# Designing a minibinder against an archaeal tautomerase

The target was a tautomerase enzyme from Archaea.

Target sequence: MPHLQFEVTEPLAATELQSFAAWVTDHYAEVMDTGTGHVGVTVRDEAHLALGRAGPEEPVALLNADIRAGRALDQRREFAVAVLGEMADRWGVPTGNAYVVYTEHPGEDFHLQEGALDSWADEEADDGPV

Starting binder sequence: SEEEEAARRRRVLAAEARLRAREMGFRFVKLVVKDGLIYQVLRDKNGNYILLVVSAEGVEAYPITEEEAEAVQ

Backbone model:
């Protein structure tokens, strides 16, 4: 269900974008205890962005993660740390030049072909539908 | 502008060089941008370090020691 939007200053080949999106999809599903089928990933390379601590030519990356509410803080941190490491390893973005912002939404605010999901509540956290 | 195009060329060359080094088993350690050059330090699983120095004109690769890698800044 999430939409994970990455913006990075660095140019990326199409195969790198595809490989990264696949990795993110699998890793999100594993850490957040959900399936892969409804994980949306956008990667925008060669983005015009700045971070106050980064010099003008230093690589920068941002992740805006629109996710279903109900994921624990430990899950969100684990995913964020893994993503920061992967962007450094693949794209040369120093981990201090990247960060992740989560925006949580009730499940009903995600509309899929199957229809809107019920609100993601604590009683559903165990196996999470999608 | 000419400087914007040179900066983009440096980033493209750095990305290509990093991808090639990654294929050889080297992983990212740090990156420093200084005086129109991109310095990338990478390390393999055996602890061997390399330094990539990237300009708009090309990439130079140097084997370096751990002490030299730590000193890059």
């Amino acid at each position: 269900m999430p939409h994970l939007q990455f913006e990075v200053t660095e140019p990326l080949a199409a195969t790198e974008l595809q490989s990264f999106a696949a990795w993110v999809t699998d890793h999100y599903a594993e850490v957040m205890d959900t399936g892969t089928g409804h994980v949306g990933v956008t990667v925008r390379d060669e983005a015009h962005l700045a971070l106050g601590r980064a010099g003008p030519e230093e690589p920068v990356a941002l992740l805006n993660a629109d996710i279903r509410a109900g994921r624990a803080l430990d899950q969100r941190r684990e995913f964020a740390v893994a993503v920061l490491g992967e962007m450094a390893d693949r794209w040369g973005v120093p981990t201090g030049n990247a960060y992740v912002v989560y925006t949580e939404h009730p499940g009903e605010d995600f509309h899929l072909q199957e229809g809107a999901l019920d609100s993601w509540a604590d009683e559903e956290a165990d196996d999470g539908p999608v | 502008s000419e400087e914007e195009e040179a900066a983009r060329r440096r980033r493209v060359l750095a990305a290509e060089a990093r991808l090639r080094a990654r294929e050889m088993g080297f992983r990212f350690v740090k990156l420093v941008v200084k005086d129109g050059l991109i310095y990338q330090v990478l390390r393999d699983k055996n602890g061997n370090y390399i330094l990539l120095v990237v300009s708009a004109e090309g990439v130079e690769a140097y084997p370096i020691t751990e002490e030299e890698a730590e000193a890059v800044q």

Every complex described here was modeled, so the structures and binding outcomes are predictions rather than measurements.

## Along the binder's first helix

The first trial made the mutation Arg8Val in the binder's first helix, where the arginine formed a salt bridge with the target's Glu46. The variant was a poorer predicted binder, and the starting design stayed. It could not be placed on the target with confidence, but a short, uncharged valine cannot pair with a glutamate, which was probably the cost.

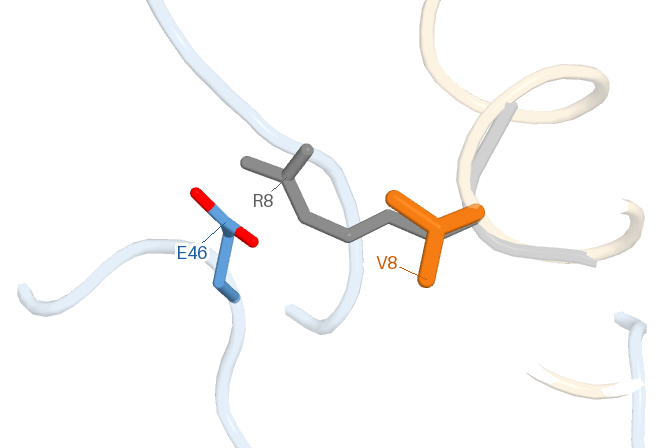
Binder mutation Arg8Val beside target Glu46, with the old side chain in gray, the new one in orange and the target in blue. Here and below, any dashes link polar atoms that lie close in one sampled model; some don't hold up in repeat predictions, and the text doesn't count them.

Trial 2 moved along the helix to Ala15Gln, replacing an alanine that only grazed the target's Pro11. This was predicted to boost binding greatly, giving a new best design so far. The glutamine hydrogen-bonded to the backbone of target Arg90, and binder Leu19 settled against that same residue, although binder Arg10 lost its salt bridge to target Glu57. A longer polar side chain apparently spanned a gap that alanine left open.

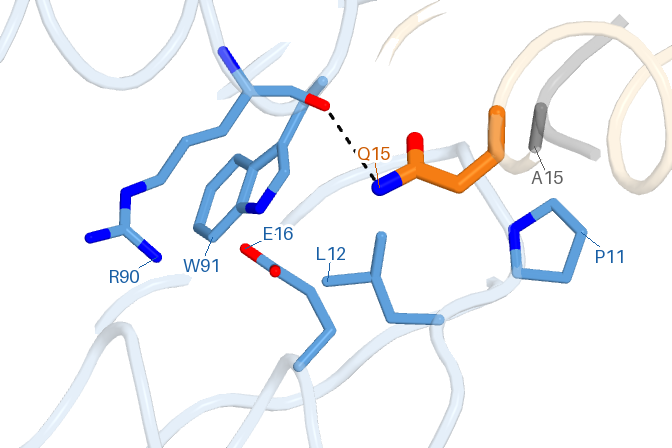
Binder mutation Ala15Gln with target Pro11, Leu12, Arg90 and Trp91.

With Gln15 in place, trial 3 tried Leu19Ala, trimming the leucine that now rested on target Arg90. The result was a better predicted binder, and the mutation was carried forward. Alanine made no lasting contact itself, but look at its neighbors: binder Gln15 traded its bond to target Arg90 for one to Glu10, and binder Arg11 reached the backbone of target Glu57. Removing bulk may have let the helix sit more comfortably.

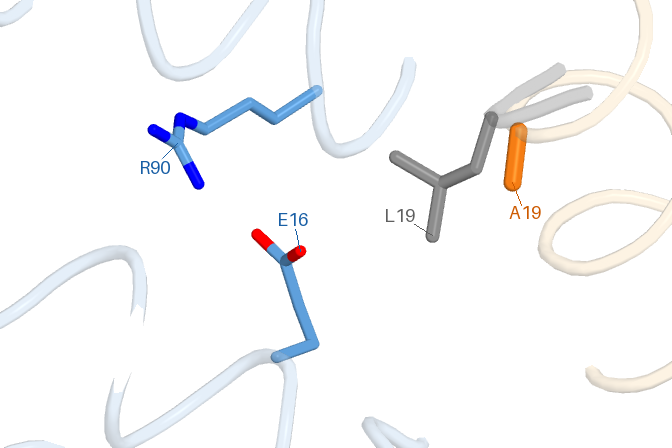
Binder mutation Leu19Ala near target Glu16 and Arg90.

## The first strand and the helix beside it

Trial 4 turned to the binder's first strand with Phe28Ile. The phenylalanine lay against target Ala88, Gly92 and Pro94, while its backbone hydrogen-bonded to target Asp89. The mutation was predicted to diminish binding sharply and was dropped. No reliable bound arrangement emerged. Both residues are hydrophobic, so shape was the likely issue: a broad, flat ring can cover small residues in a way that branched isoleucine cannot.

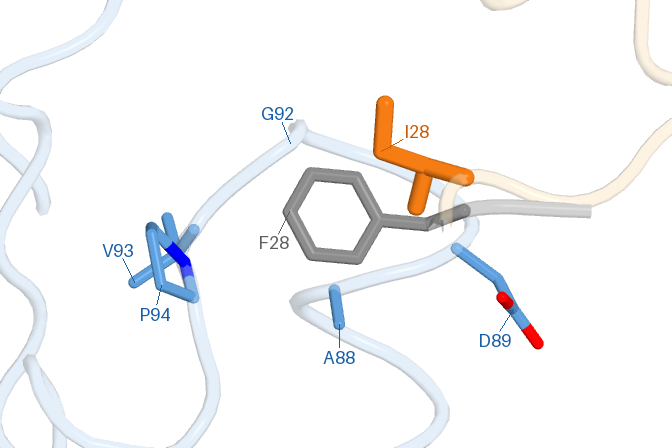
Binder mutation Phe28Ile, overlaid on the earlier design's pose, with target Ala88, Gly92 and Pro94.

Trial 5 paired two helix mutations, Arg10Ser and Arg18Phe. Binder Arg10 only brushed target Glu57, whereas Arg18 leaned on target Trp91 and Gly92 and hydrogen-bonded to the Trp91 backbone. Together they made a far poorer predicted binder, whose position on the target was uncertain. Phenylalanine's side chain cannot supply that hydrogen bond, but two positive charges also vanished at once, so neither mutation could be singled out.

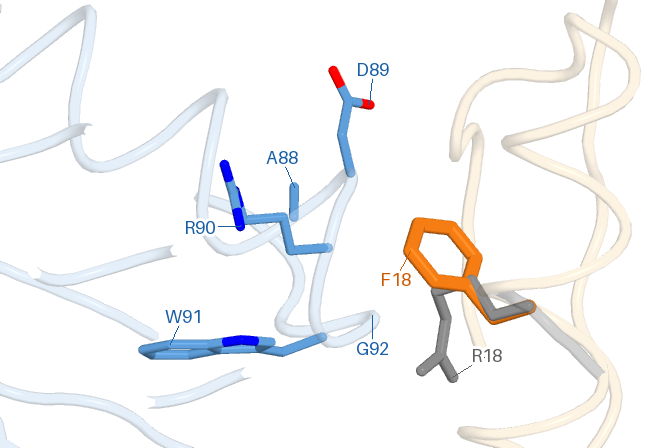
Binder mutation Arg18Phe, overlaid on the earlier design's pose, with target Arg90, Trp91 and Gly92.

In trial 6, Val12Leu changed a helix residue that touched target Pro11, and Leu31Pro changed a strand residue that touched target Pro59. The pair was predicted to diminish binding greatly. The new leucine reached target Pro11 and Leu12, the new proline met target Pro94 instead of Pro59, and binder Gln15 let go of target Glu10. Proline lacks the backbone hydrogen used in strand pairing and may have distorted the sheet, though the larger leucine could also have displaced the helix.

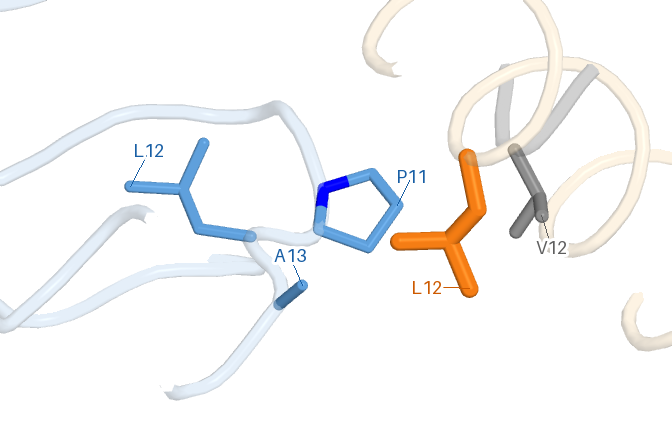
Binder mutation Val12Leu with target Pro11, Leu12 and Ala13.

Trial 7 changed only the strand residue on target Pro59, through Leu31Ile. This variant was a poorer predicted binder, so leucine stayed. Isoleucine kept target Pro59 and added Pro94, and binder Arg18 gained a hydrogen bond to the backbone of target Arg90. Those contacts did not explain the decline.

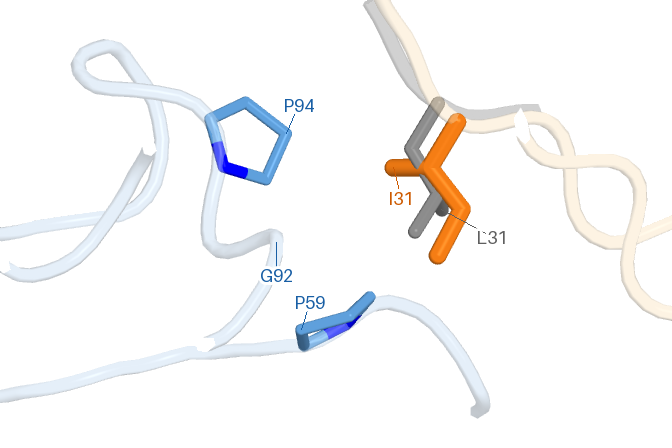
Binder mutation Leu31Ile with target Pro59, Gly92 and Pro94.

## Around the target's Glu10 and Trp91

Trial 8 introduced Gln15Arg. In the best design so far, this helix glutamine nestled against target Glu10 and Trp91, hydrogen-bonding to the former and to the backbone of the latter. Arginine gave a much poorer predicted binder, with no dependable placement on the target. You might expect a positive charge to suit a nearby glutamate, but the side chain was perhaps too long to reproduce glutamine's bonds.

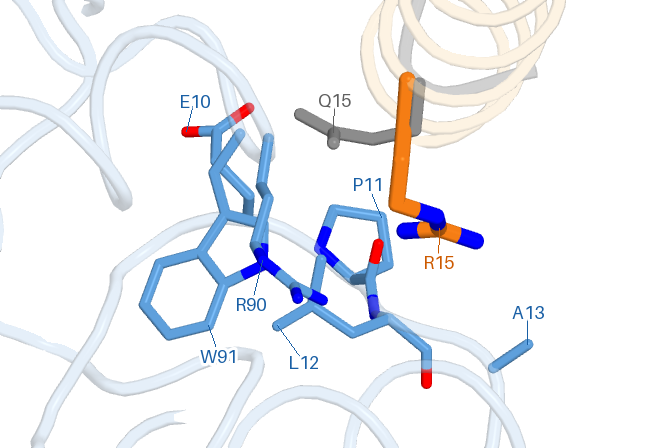
Binder mutation Gln15Arg, overlaid on the earlier design's pose, with target Glu10, Pro11 and Trp91.

Trial 9 tried Gln15Lys, replacing the same link between target Glu10 and Trp91. It too was predicted to diminish binding severely, and again the complex could not be modeled with confidence. Taken together, these trials suggested that the site favored glutamine's reach and its neutral amide, which can both donate and accept hydrogen bonds.

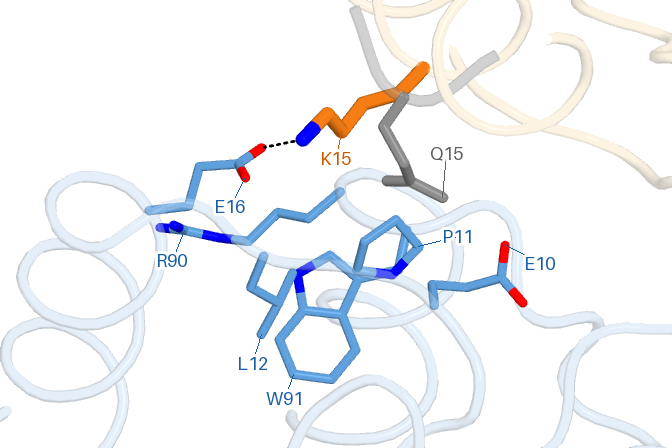
Binder mutation Gln15Lys with target Glu10, Pro11, Arg90 and Trp91.

Trial 10 combined Arg18Asn in the helix with Leu42Arg in the second strand. Binder Arg18 lay on target Trp91 and Gly92 and bonded to the Trp91 backbone, while Leu42 had no consistent partner on the target. The outcome was a far better predicted binder, which became the best design so far. Asn18 preserved the hydrogen bond with a shorter side chain, and Arg42 added one to the backbone of target Asp89. Binder Gln15 also gained contact with target Pro11, and binder Arg22 with target Asp89. The pair plausibly gripped the end of this target helix more fully, although this trial alone could not divide the credit.

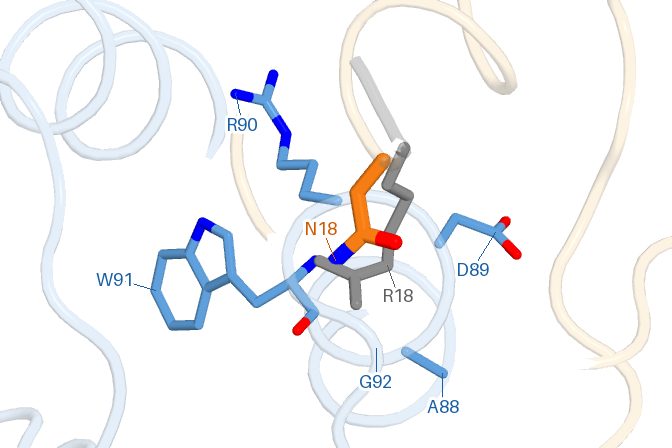
Binder mutation Arg18Asn with target Asp89, Arg90, Trp91 and Gly92.

From that design, trial 11 restored a starting residue with Gln15Ala. By now the glutamine touched target Glu10, Pro11, Leu12 and Trp91 and bonded to the Trp91 backbone. The reversal was predicted to diminish binding and was not kept. Alanine scarcely reached target Pro11, supporting the idea that glutamine filled a gap here.

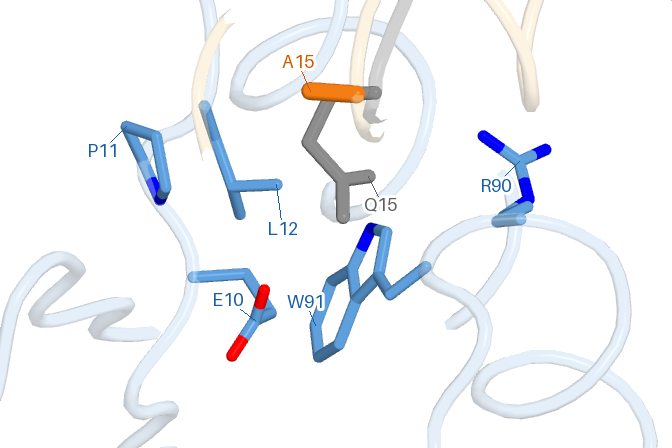
Binder mutation Gln15Ala with target Glu10, Pro11, Leu12 and Trp91.

Trial 12 brought Val12Ile together with Asn18Leu. The valine sat on target Pro11, and the asparagine hydrogen-bonded to the backbone of target Trp91. What came out was a much poorer predicted binder. Isoleucine still met Pro11 and leucine rested on Trp91, but the hydrogen bond was gone, and a new one from binder Arg42 to the backbone of target Ala88 evidently did not compensate. Losing the polar group at position 18 was a plausible cause, though the isoleucine may have contributed.

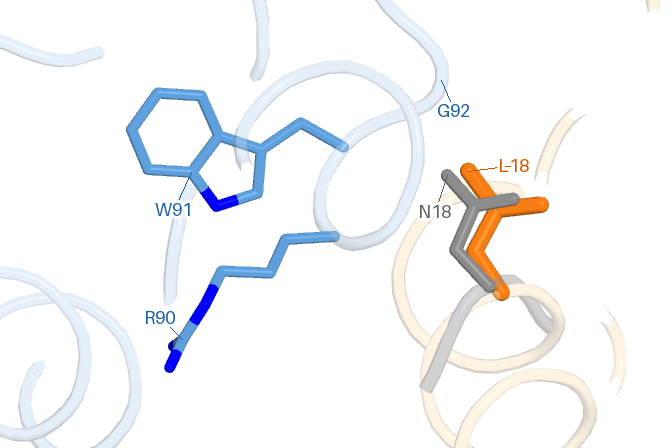
Binder mutation Asn18Leu with target Arg90, Trp91 and Gly92.

## The target's Asp89 and the surrounding loops

Trial 13 used Val12Ile again, this time with Arg42Gln, altering the contact with target Pro11 and the hydrogen bond to the backbone of target Asp89. This combination was predicted to diminish binding greatly. Isoleucine stayed on Pro11, but Gln42 found no stable contact, and binder Arg22 no longer rested on Asp89. Glutamine may have been too short to stand in for arginine. Still, Val12Ile was present in both of these setbacks and was never tried alone.

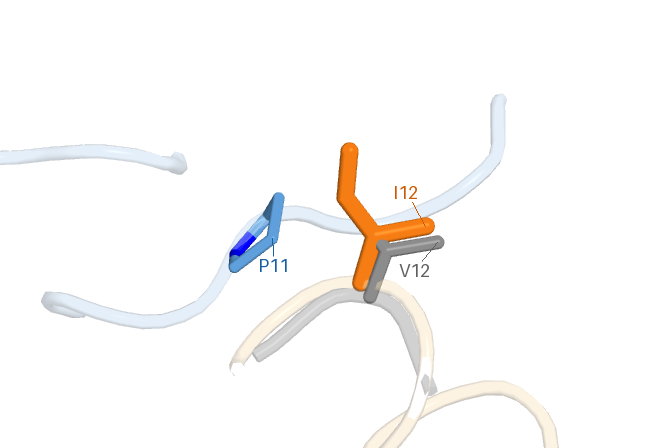
Binder mutation Val12Ile beside target Pro11.

Trial 14 made Leu31Asp, putting a charged side chain where the first strand met target Pro59. The variant was a far poorer predicted binder. Aspartate left Pro59 for target Pro94 and Thr95, hydrogen-bonding to the threonine, while binder Gln15 lost its hold on target Glu10 and Pro11. The binder seemed to have shifted, gaining polar bonds at the expense of a better overall fit.

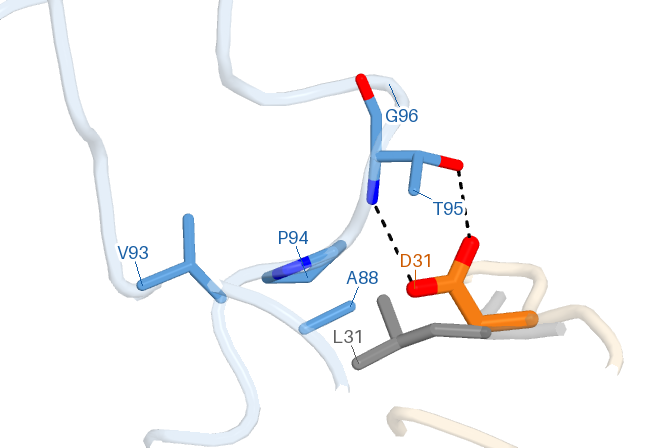
Binder mutation Leu31Asp, with the old binder overlaid on the new pose, near target Pro94 and Thr95.

Trial 15 joined Gln15Ala with Asn18Arg. Both old residues hydrogen-bonded to the backbone of target Trp91, and the glutamine also lay along target Glu10, Pro11 and Leu12. These mutations were predicted to diminish binding sharply. Alanine made only glancing contact with Pro11, although Arg18 bonded to the backbones of target Arg90 and Trp91, and binder Arg22 and Arg42 gained salt bridges to target Asp89. Because Gln15Ala alone had cost less, asparagine appeared preferable at position 18 in this setting, for reasons the contacts did not reveal.

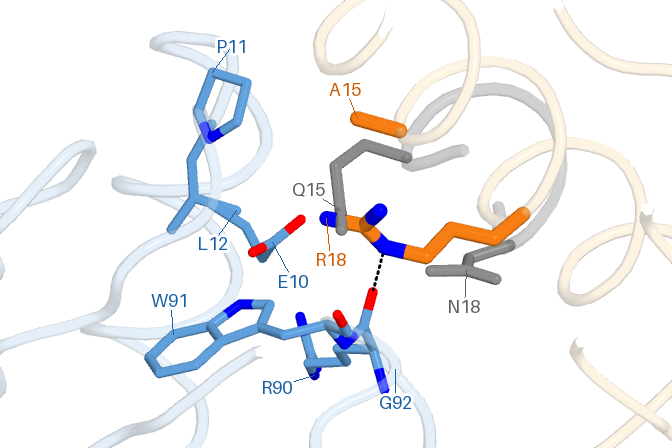
Binder mutations Asn18Arg and Gln15Ala with target Glu10, Pro11, Arg90 and Trp91.

Trial 16 made the single mutation Arg42Met, replacing the side chain that bonded to the backbone of target Asp89. Methionine produced a much poorer predicted binder. It made no persistent contact, binder Gln15 slipped off target Pro11, and binder Asn18 switched its bond from the backbone of target Trp91 to that of Arg90. Here position 42 was isolated, and since methionine is also long and flexible, arginine's charged, hydrogen-bonding tip was probably what mattered.

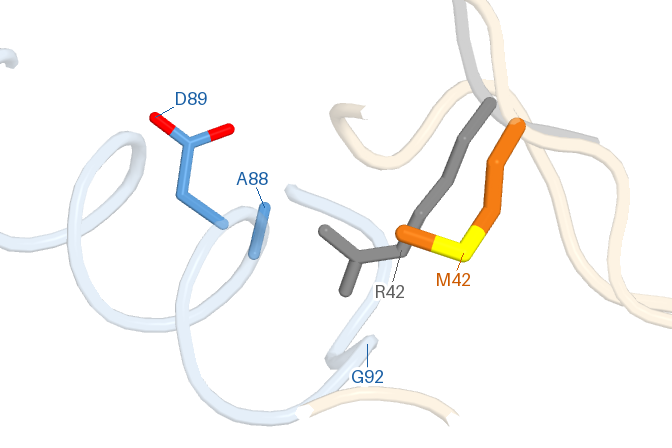
Binder mutation Arg42Met with target Ala88, Asp89 and Gly92.

Trial 17 combined Arg11Glu and Arg42His. In the helix, binder Arg11 formed a salt bridge with target Glu10, touched Pro11 and bonded to the Glu57 backbone, while binder Arg42 held the backbone of target Asp89. The pair was predicted to diminish binding greatly, and no trustworthy complex emerged. The new glutamate was likely repelled by its acidic neighbors on the target, and histidine lacks arginine's reach, but their effects could not be separated.

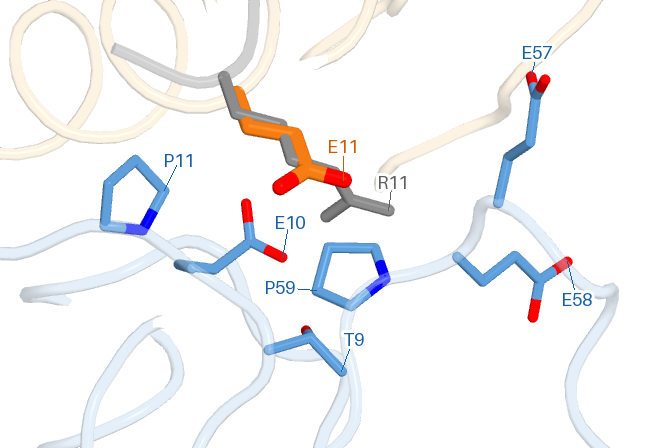
Binder mutation Arg11Glu, overlaid on the earlier design's pose, with target Glu10, Pro11 and Glu57.

## The interface as a whole

The best design overall came from trial 10 and carried Ala15Gln, Arg18Asn, Leu19Ala and Leu42Arg. It was a far better predicted binder than the start, with a confidently modeled interface.

Final binder sequence: SEEEEAARRRRVLAQEANARAREMGFRFVKLVVKDGLIYQVRRDKNGNYILLVVSAEGVEAYPITEEEAEAVQ

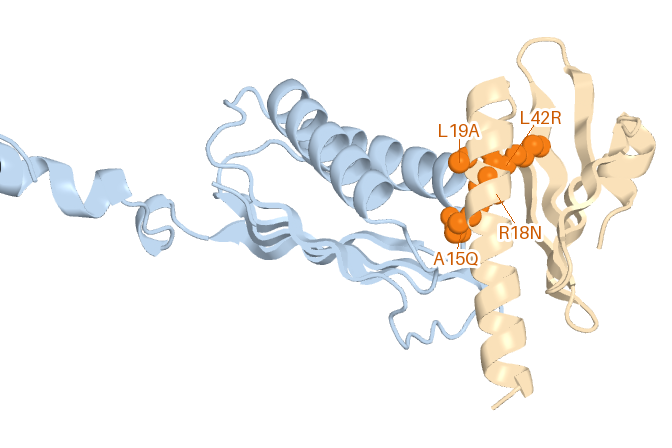
The final complex, with the target in pale blue, the binder in pale orange and the side chains that differ from the start as orange spheres.

So what did this target want from a binder? The predictions favored polar side chains that reached the target's backbone around Asp89 and Trp91: glutamine at binder position 15, asparagine at 18 and arginine at 42, with a small alanine at 19. The evidence was most direct for positions 15, 19 and 42, each of which was changed alone.

They also favored keeping nonpolar contacts with the target's prolines, through an aromatic ring at binder position 28, leucine at 31 and, less certainly, valine at 12. Around these, binder arginines 8, 10, 11, 22 and 27 paired with acidic target residues, though only Arg8 was tested by itself.

The predictions argued against alanine or long, positively charged residues at 15, isoleucine at 28 or 31, aspartate at 31, and giving up arginine at 8 or 42. Hydrophobic residues at 18, proline at 31 and glutamate at 11 also looked unfavorable, but only in paired mutations. Extra contacts were no guarantee, since several variants gained hydrogen bonds or salt bridges and were still poorer predicted binders.